Researcher: How does a nanobody hold a site built largely from loops, where prolines and an aromatic ring lie among charged side chains? It has to cover the greasy parts without stranding a charge. The target is an IS200/IS605 family transposase from Chloroflexota.

Target sequence: MPYYELYYHLVWSTKHRAPLLTAVIEPIIYQYMRHKAHSLEAIIHALNGIEDHVHMVVTIPPKLAVAKFIGQVKGVASTRFNKEHKEHPPFFWQTEYSAFSFDKKRLPYVIAYVNRQKEHHAQHELIPLLEKDGTEDQQQTIHEPMGIYLPNYDQWFKEMQAT

Starting nanobody: QVQLVETGGGLVQAGGSLRLSCAASGRTDGLVWMAWFRQAPGTEREFVALISVKGATAYADSVKGRFVISRDNDKNMAYLQMNSLKSEDTAIYYCGAMVKRDDDDDDEDNYDEYWGQGTQVTVSS

Modeller: Every structure and outcome here is computed, and none is measured. Numbering is sequential along each chain, with no antibody scheme. Each trial modifies the incumbent, the best design so far.

Researcher: What does Y111R do in the binder's CDR3?

Modeller: It is predicted to bind far worse, with no reliable pose. Tyr111 rests against the target's Phe92, and a flexible, charged arginine is probably a poor cover for that ring.

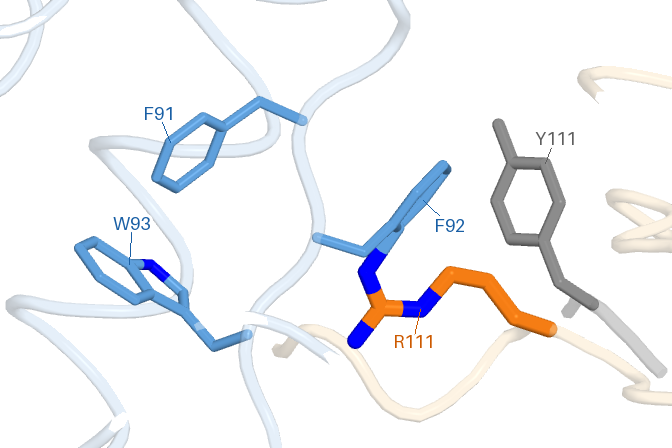
Y111R near target Phe91, Phe92 and Trp93, with the old side chain gray, the new one orange and target residues blue. Throughout, dashed lines are the polar contacts of just the one model drawn; the discussion ignores those that don't recur across predictions.

Researcher: And E108P with Y111F, both in CDR3?

Modeller: The pair ranks better and becomes the incumbent. Glu108 gives up hydrogen bonds to the target's Ser78 and Trp93 backbone, and its contact with Phe92. Pro108 instead lies against Gly75 and Thr79 on a target helix. Phe111 still covers Phe92, and binder Asp106 now forms a salt bridge with target Lys83. Proline may steady the loop, but neither mutation can be credited alone.

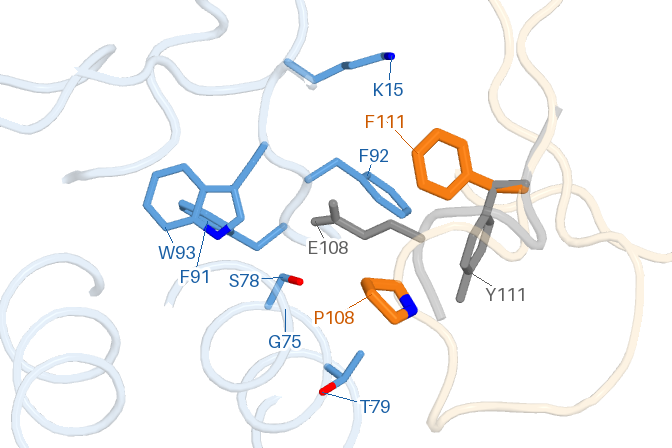
E108P and Y111F near target Gly75, Ser78, Thr79 and Phe92.

Researcher: What about D105T, in the same loop?

Modeller: The modelled interaction gets much weaker, and the nanobody's placement becomes uncertain. Asp105 sits against the target's Lys83, so losing negative charge there may matter, as might a changed loop shape.

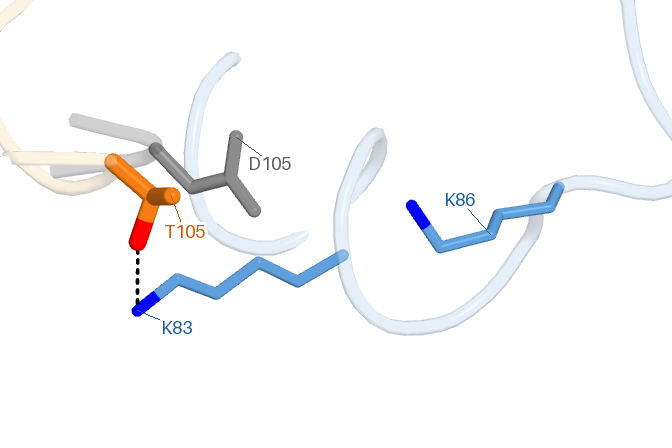
D105T near target Lys83 and Lys86.

Researcher: How does A56Y fare in CDR2?

Modeller: It ranks worse. Ala56 fits against the target's His88 and Pro89, while tyrosine keeps only Pro89. Binder Lys54 gains a hydrogen bond to the target's Lys86 backbone, but Trp33 loses target Pro90 and Pro108 loses target Thr79. The bulky ring seems to shift the fit.

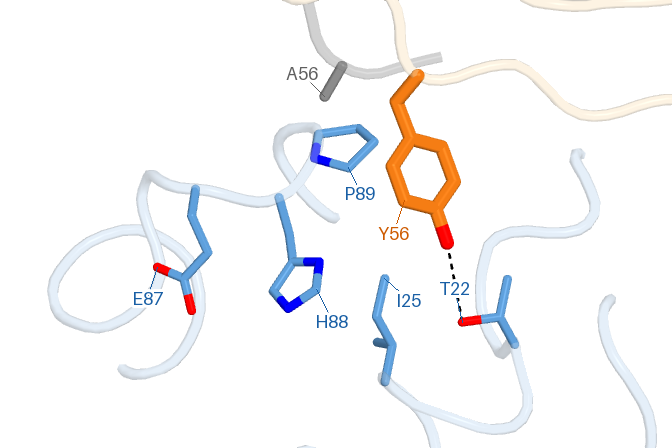
A56Y near target Glu87, His88 and Pro89.

Researcher: Suppose K54R in CDR2 comes with F111Y.

Modeller: Together they are predicted to be neutral, so the incumbent stays. Arg54 leans on the target's Lys86, which Lys54 only grazes, and either ring at 111 covers target Phe92. Unless the mutations cancel, that hydroxyl matters little.

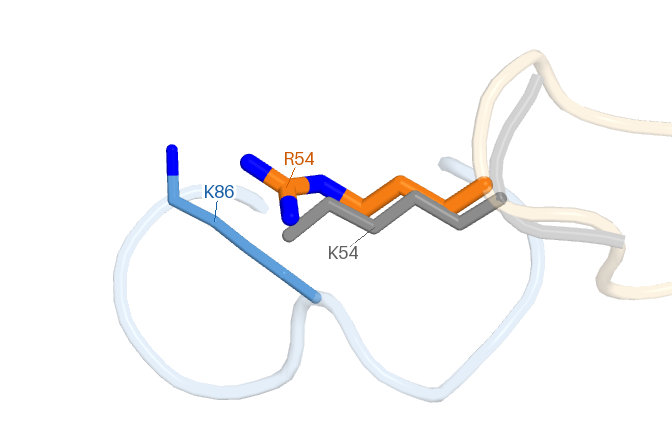
K54R near target Lys86.

Researcher: What happens with L50N in CDR2?

Modeller: It is predicted to be strongly deleterious, leaving no dependable pose. Leu50 meets the target's Pro89, whose nonpolar ring offers an amide no hydrogen-bonding partner, a likely reason for the loss.

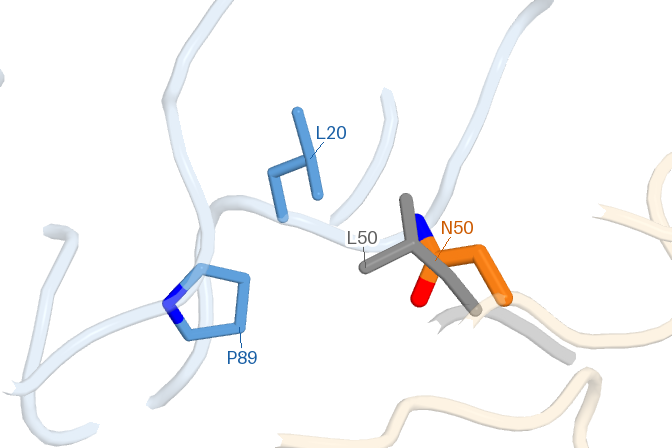
L50N near target Leu20 and Pro89.

Researcher: And A56V in CDR2 with P108F in CDR3?

Modeller: That ranks far worse, and the complex is no longer clearly defined. Ala56 nestles against the target's His88 and Pro89, and Pro108 against its Gly75 and Thr79. Both replacements add bulk, so crowding at either is plausible.

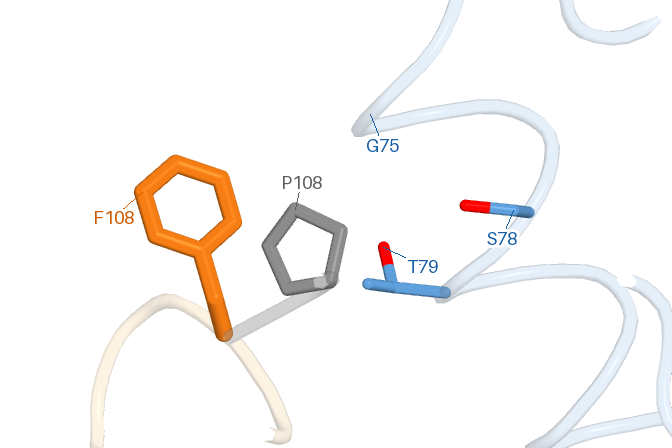
P108F laid onto the earlier design's pose, near target Gly75, Ser78 and Thr79.

Researcher: What of Y59R in CDR2 with M98D in CDR3?

Modeller: Predicted binding is far worse, with no trustworthy arrangement. Tyr59 only brushes the target's Pro19, whereas Met98 lies against its Lys15 and Phe92. Aspartate beside that ring could be costly, even with a lysine nearby, but the arginine may contribute too.

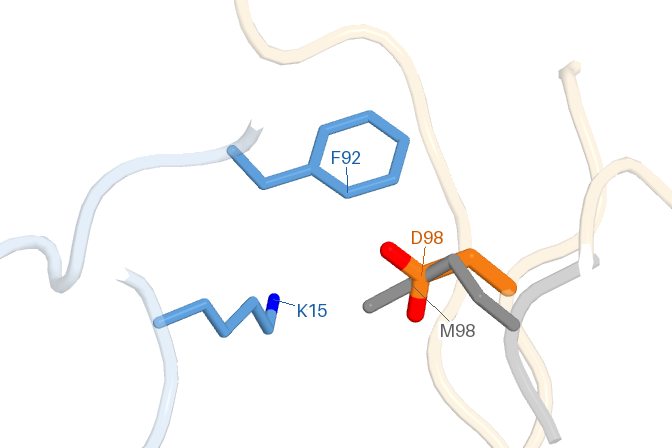
M98D near target Lys15 and Phe92.

Researcher: How about A56E with M98L?

Modeller: The modelled interaction weakens greatly, and no convincing pose emerges. Glutamate brings size and charge to alanine's place by target His88 and Pro89. Leucine is nonpolar like methionine, but its branch may fit target Lys15 and Phe92 differently. Their effects can't be separated.

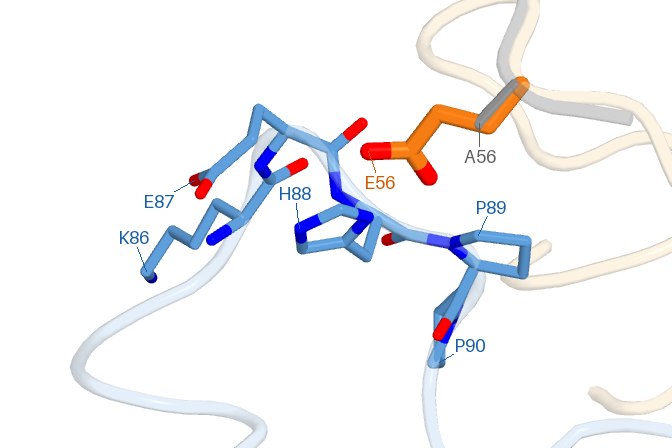
A56E laid onto the earlier design's pose, near target Glu87, His88 and Pro89.

Researcher: What does E113R do in CDR3?

Modeller: It ranks far worse, without a settled binding mode. Glu113 forms a salt bridge with the target's Lys15, and both touches and hydrogen-bonds to its His16. Reversing the charge presumably replaces attraction with repulsion.

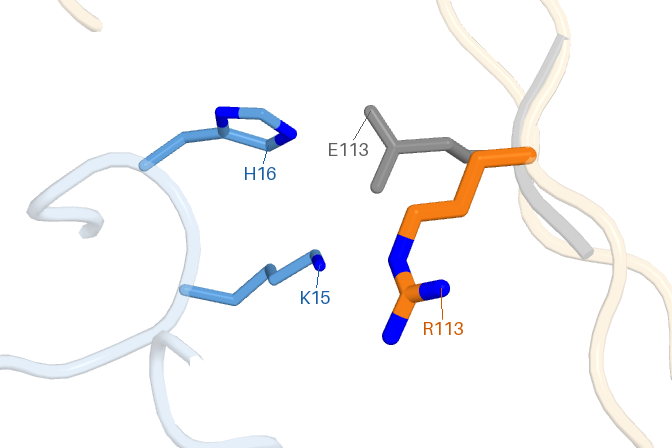
E113R laid onto the earlier design's pose, near target Lys15 and His16.

Researcher: And W33Y, in CDR1?

Modeller: It is predicted to bind better and is carried forward. Tyrosine keeps tryptophan's contacts with the target's Pro90 and Phe92, while binder Pro108 slips off target Thr79. The smaller ring may sit more comfortably, though the contacts don't explain the gain.

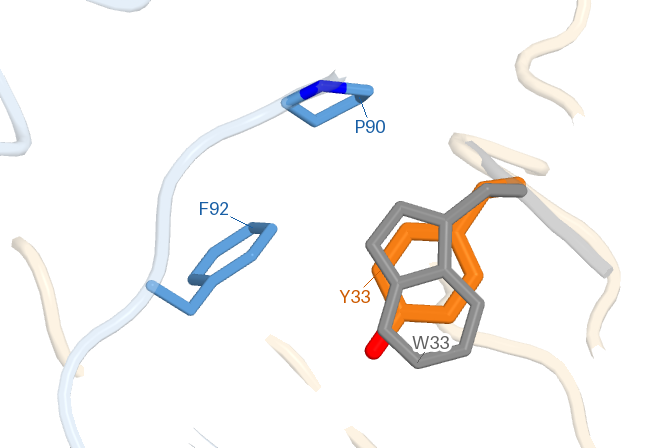
W33Y near target Pro90 and Phe92.

Researcher: How does L50M turn out?

Modeller: The modelled interaction gets stronger, giving a new incumbent. With Tyr33 in place, Leu50 only skims the target's Leu20, Pro89 and Pro90. Met50 settles onto Pro89, and binder Pro108 regains target Thr79. Methionine is nonpolar, unlike asparagine, and its unbranched chain probably reaches more easily than leucine's.

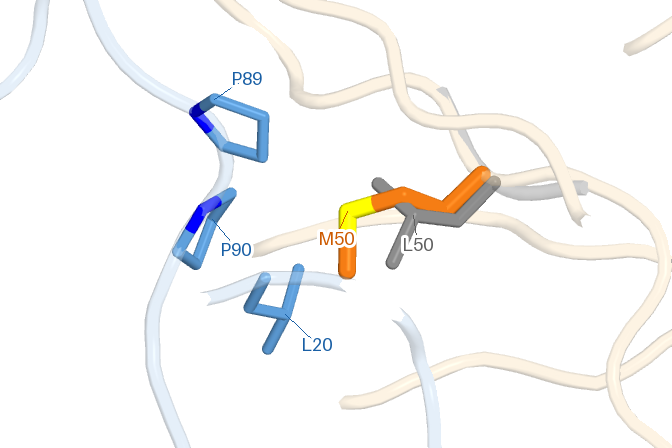
L50M near target Leu20, Pro89 and Pro90.

Researcher: What about T57R in CDR2?

Modeller: It ranks about the same and isn't kept. Both side chains hardly reach the target's Pro89, so the charge probably stays outside the interface. Binder Val32 loses contact with target Phe92 at no evident cost.

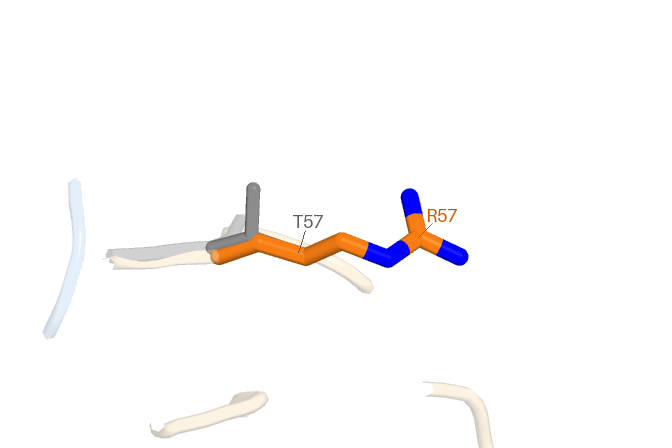
T57R, with no target residue close enough to be drawn.

Researcher: And T57I together with P108Y?

Modeller: The combination is predicted to be strongly deleterious. Ile57, like threonine, stays at the fringe of target Pro89. Tyr108 loses proline's hold on target Gly75 and Thr79 and finds no stable replacement. That points toward position 108, without isolating it.

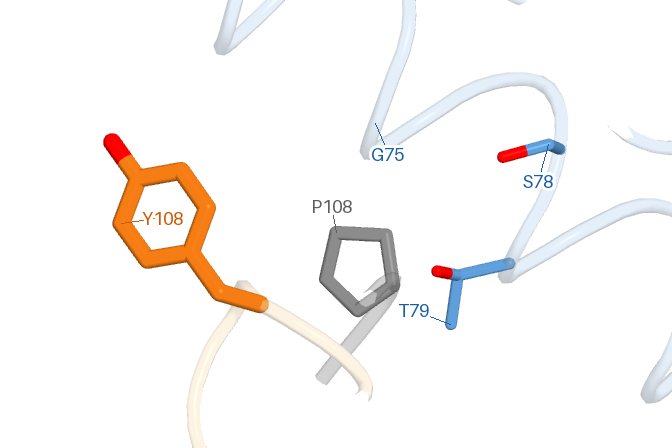
P108Y near target Gly75, Ser78 and Thr79.

Researcher: What follows from F111I?

Modeller: Predicted binding is essentially unchanged, and the incumbent stands. Ile111 touches the target's Lys15 as well as Phe92. Binder Asp109 gains hydrogen bonds to target Lys15 and Ser78, plus contact with Phe92. Meanwhile binder Met98 leaves Phe92, and Asp105 and Asp106 let go of target Lys83. The trade appears even, which also suggests D105T costs more than a lysine contact.

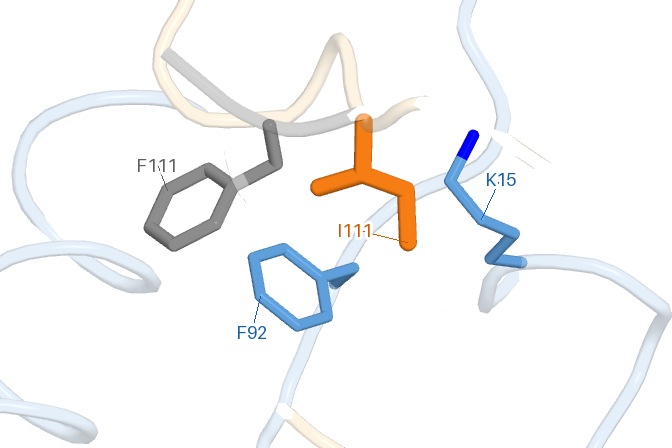
F111I near target Lys15 and Phe92.

Researcher: How does S52L do in CDR2?

Modeller: It ranks far worse, and the pose is left in doubt. Ser52 sits against the target's Pro90, probably with too little room for leucine, however well its nonpolar surface might suit proline.

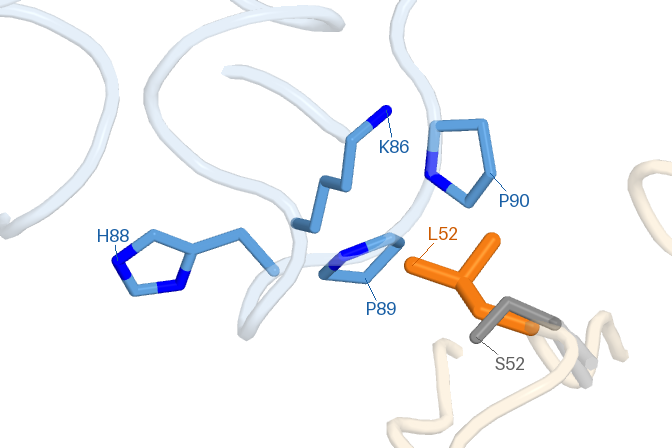
S52L laid onto the earlier design's pose, near target His88, Pro89 and Pro90.

Researcher: And F111L?

Modeller: It is predicted to be neutral and isn't adopted. Like isoleucine, leucine meets target Lys15 and Phe92, with the same losses at binder Met98, Asp105 and Asp106. Binder Asp109 hydrogen-bonds to the target's Lys15, Ser78 and Trp93 backbone. Position 111 seems to need hydrophobic bulk, aromatic or not.

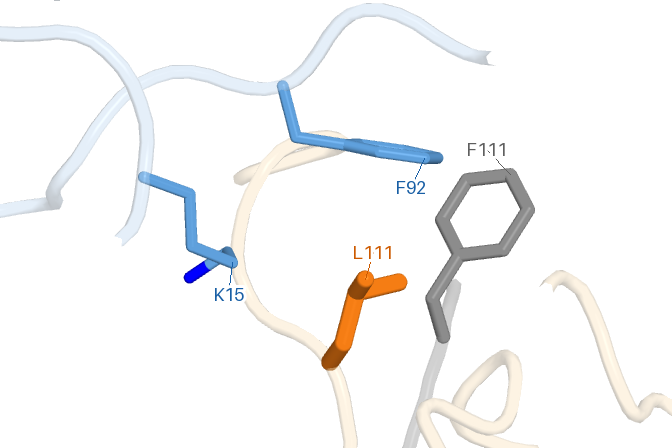
F111L near target Lys15 and Phe92.

Researcher: What does T57S do?

Modeller: The modelled interaction gets weaker, so the incumbent holds. Serine, like threonine, scarcely meets target Pro89, yet binder Pro108 loses target Thr79. With arginine tolerated here, the local contacts offer no clear explanation.

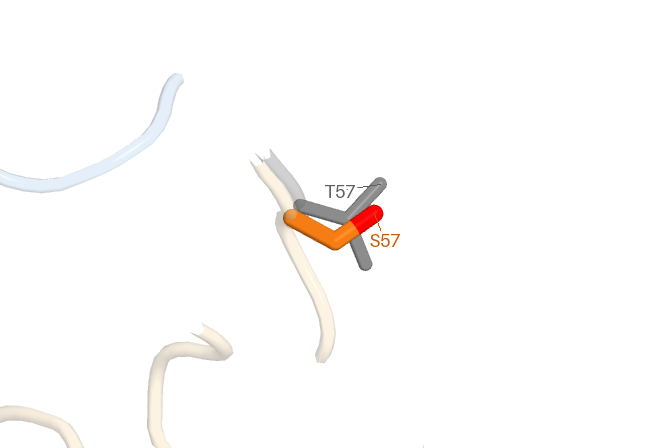
T57S, with no target residue close enough to be drawn.

Researcher: Which design is best overall?

Modeller: The one carrying W33Y, L50M, E108P and Y111F. It ranks far better than the start, and its predicted interface is confident.

Final nanobody: QVQLVETGGGLVQAGGSLRLSCAASGRTDGLVYMAWFRQAPGTEREFVAMISVKGATAYADSVKGRFVISRDNDKNMAYLQMNSLKSEDTAIYYCGAMVKRDDDDDDPDNFDEYWGQGTQVTVSS

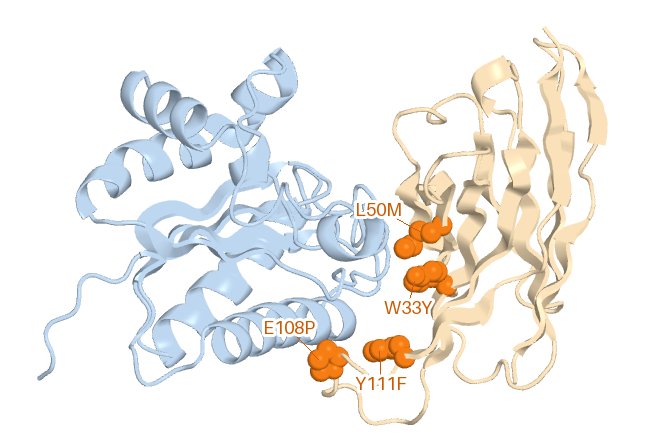
The final complex, with the target pale blue, the binder pale orange and side chains that differ from the start as orange spheres.

Researcher: So what does this target want from a binder?

Modeller: The predictions favor close, largely nonpolar cover of the target's Pro89, Pro90 and Phe92. On the binder, that means tyrosine over tryptophan at 33, methionine at 50, small residues at 52 and 56, and hydrophobic bulk at 111, with Val32 and Met98 alongside. Pro108 suits the target's helix at Gly75 and Thr79, though its benefit appears only together with Phe111.

They also favor keeping binder Glu113 against target Lys15 and His16, and Asp105 in the acidic stretch facing target Lys83. Framework Phe37 and Trp115 cover target His16, and Phe47 covers target Ala18 and Pro19, though no trial varies them.

The changes to avoid are arginine at 111 or 113, asparagine at 50, threonine at 105, serine at 57, and bulk at 52 or 56. Large rings at 108 and replacements for Met98 also look unfavorable, but that evidence comes only from paired mutations.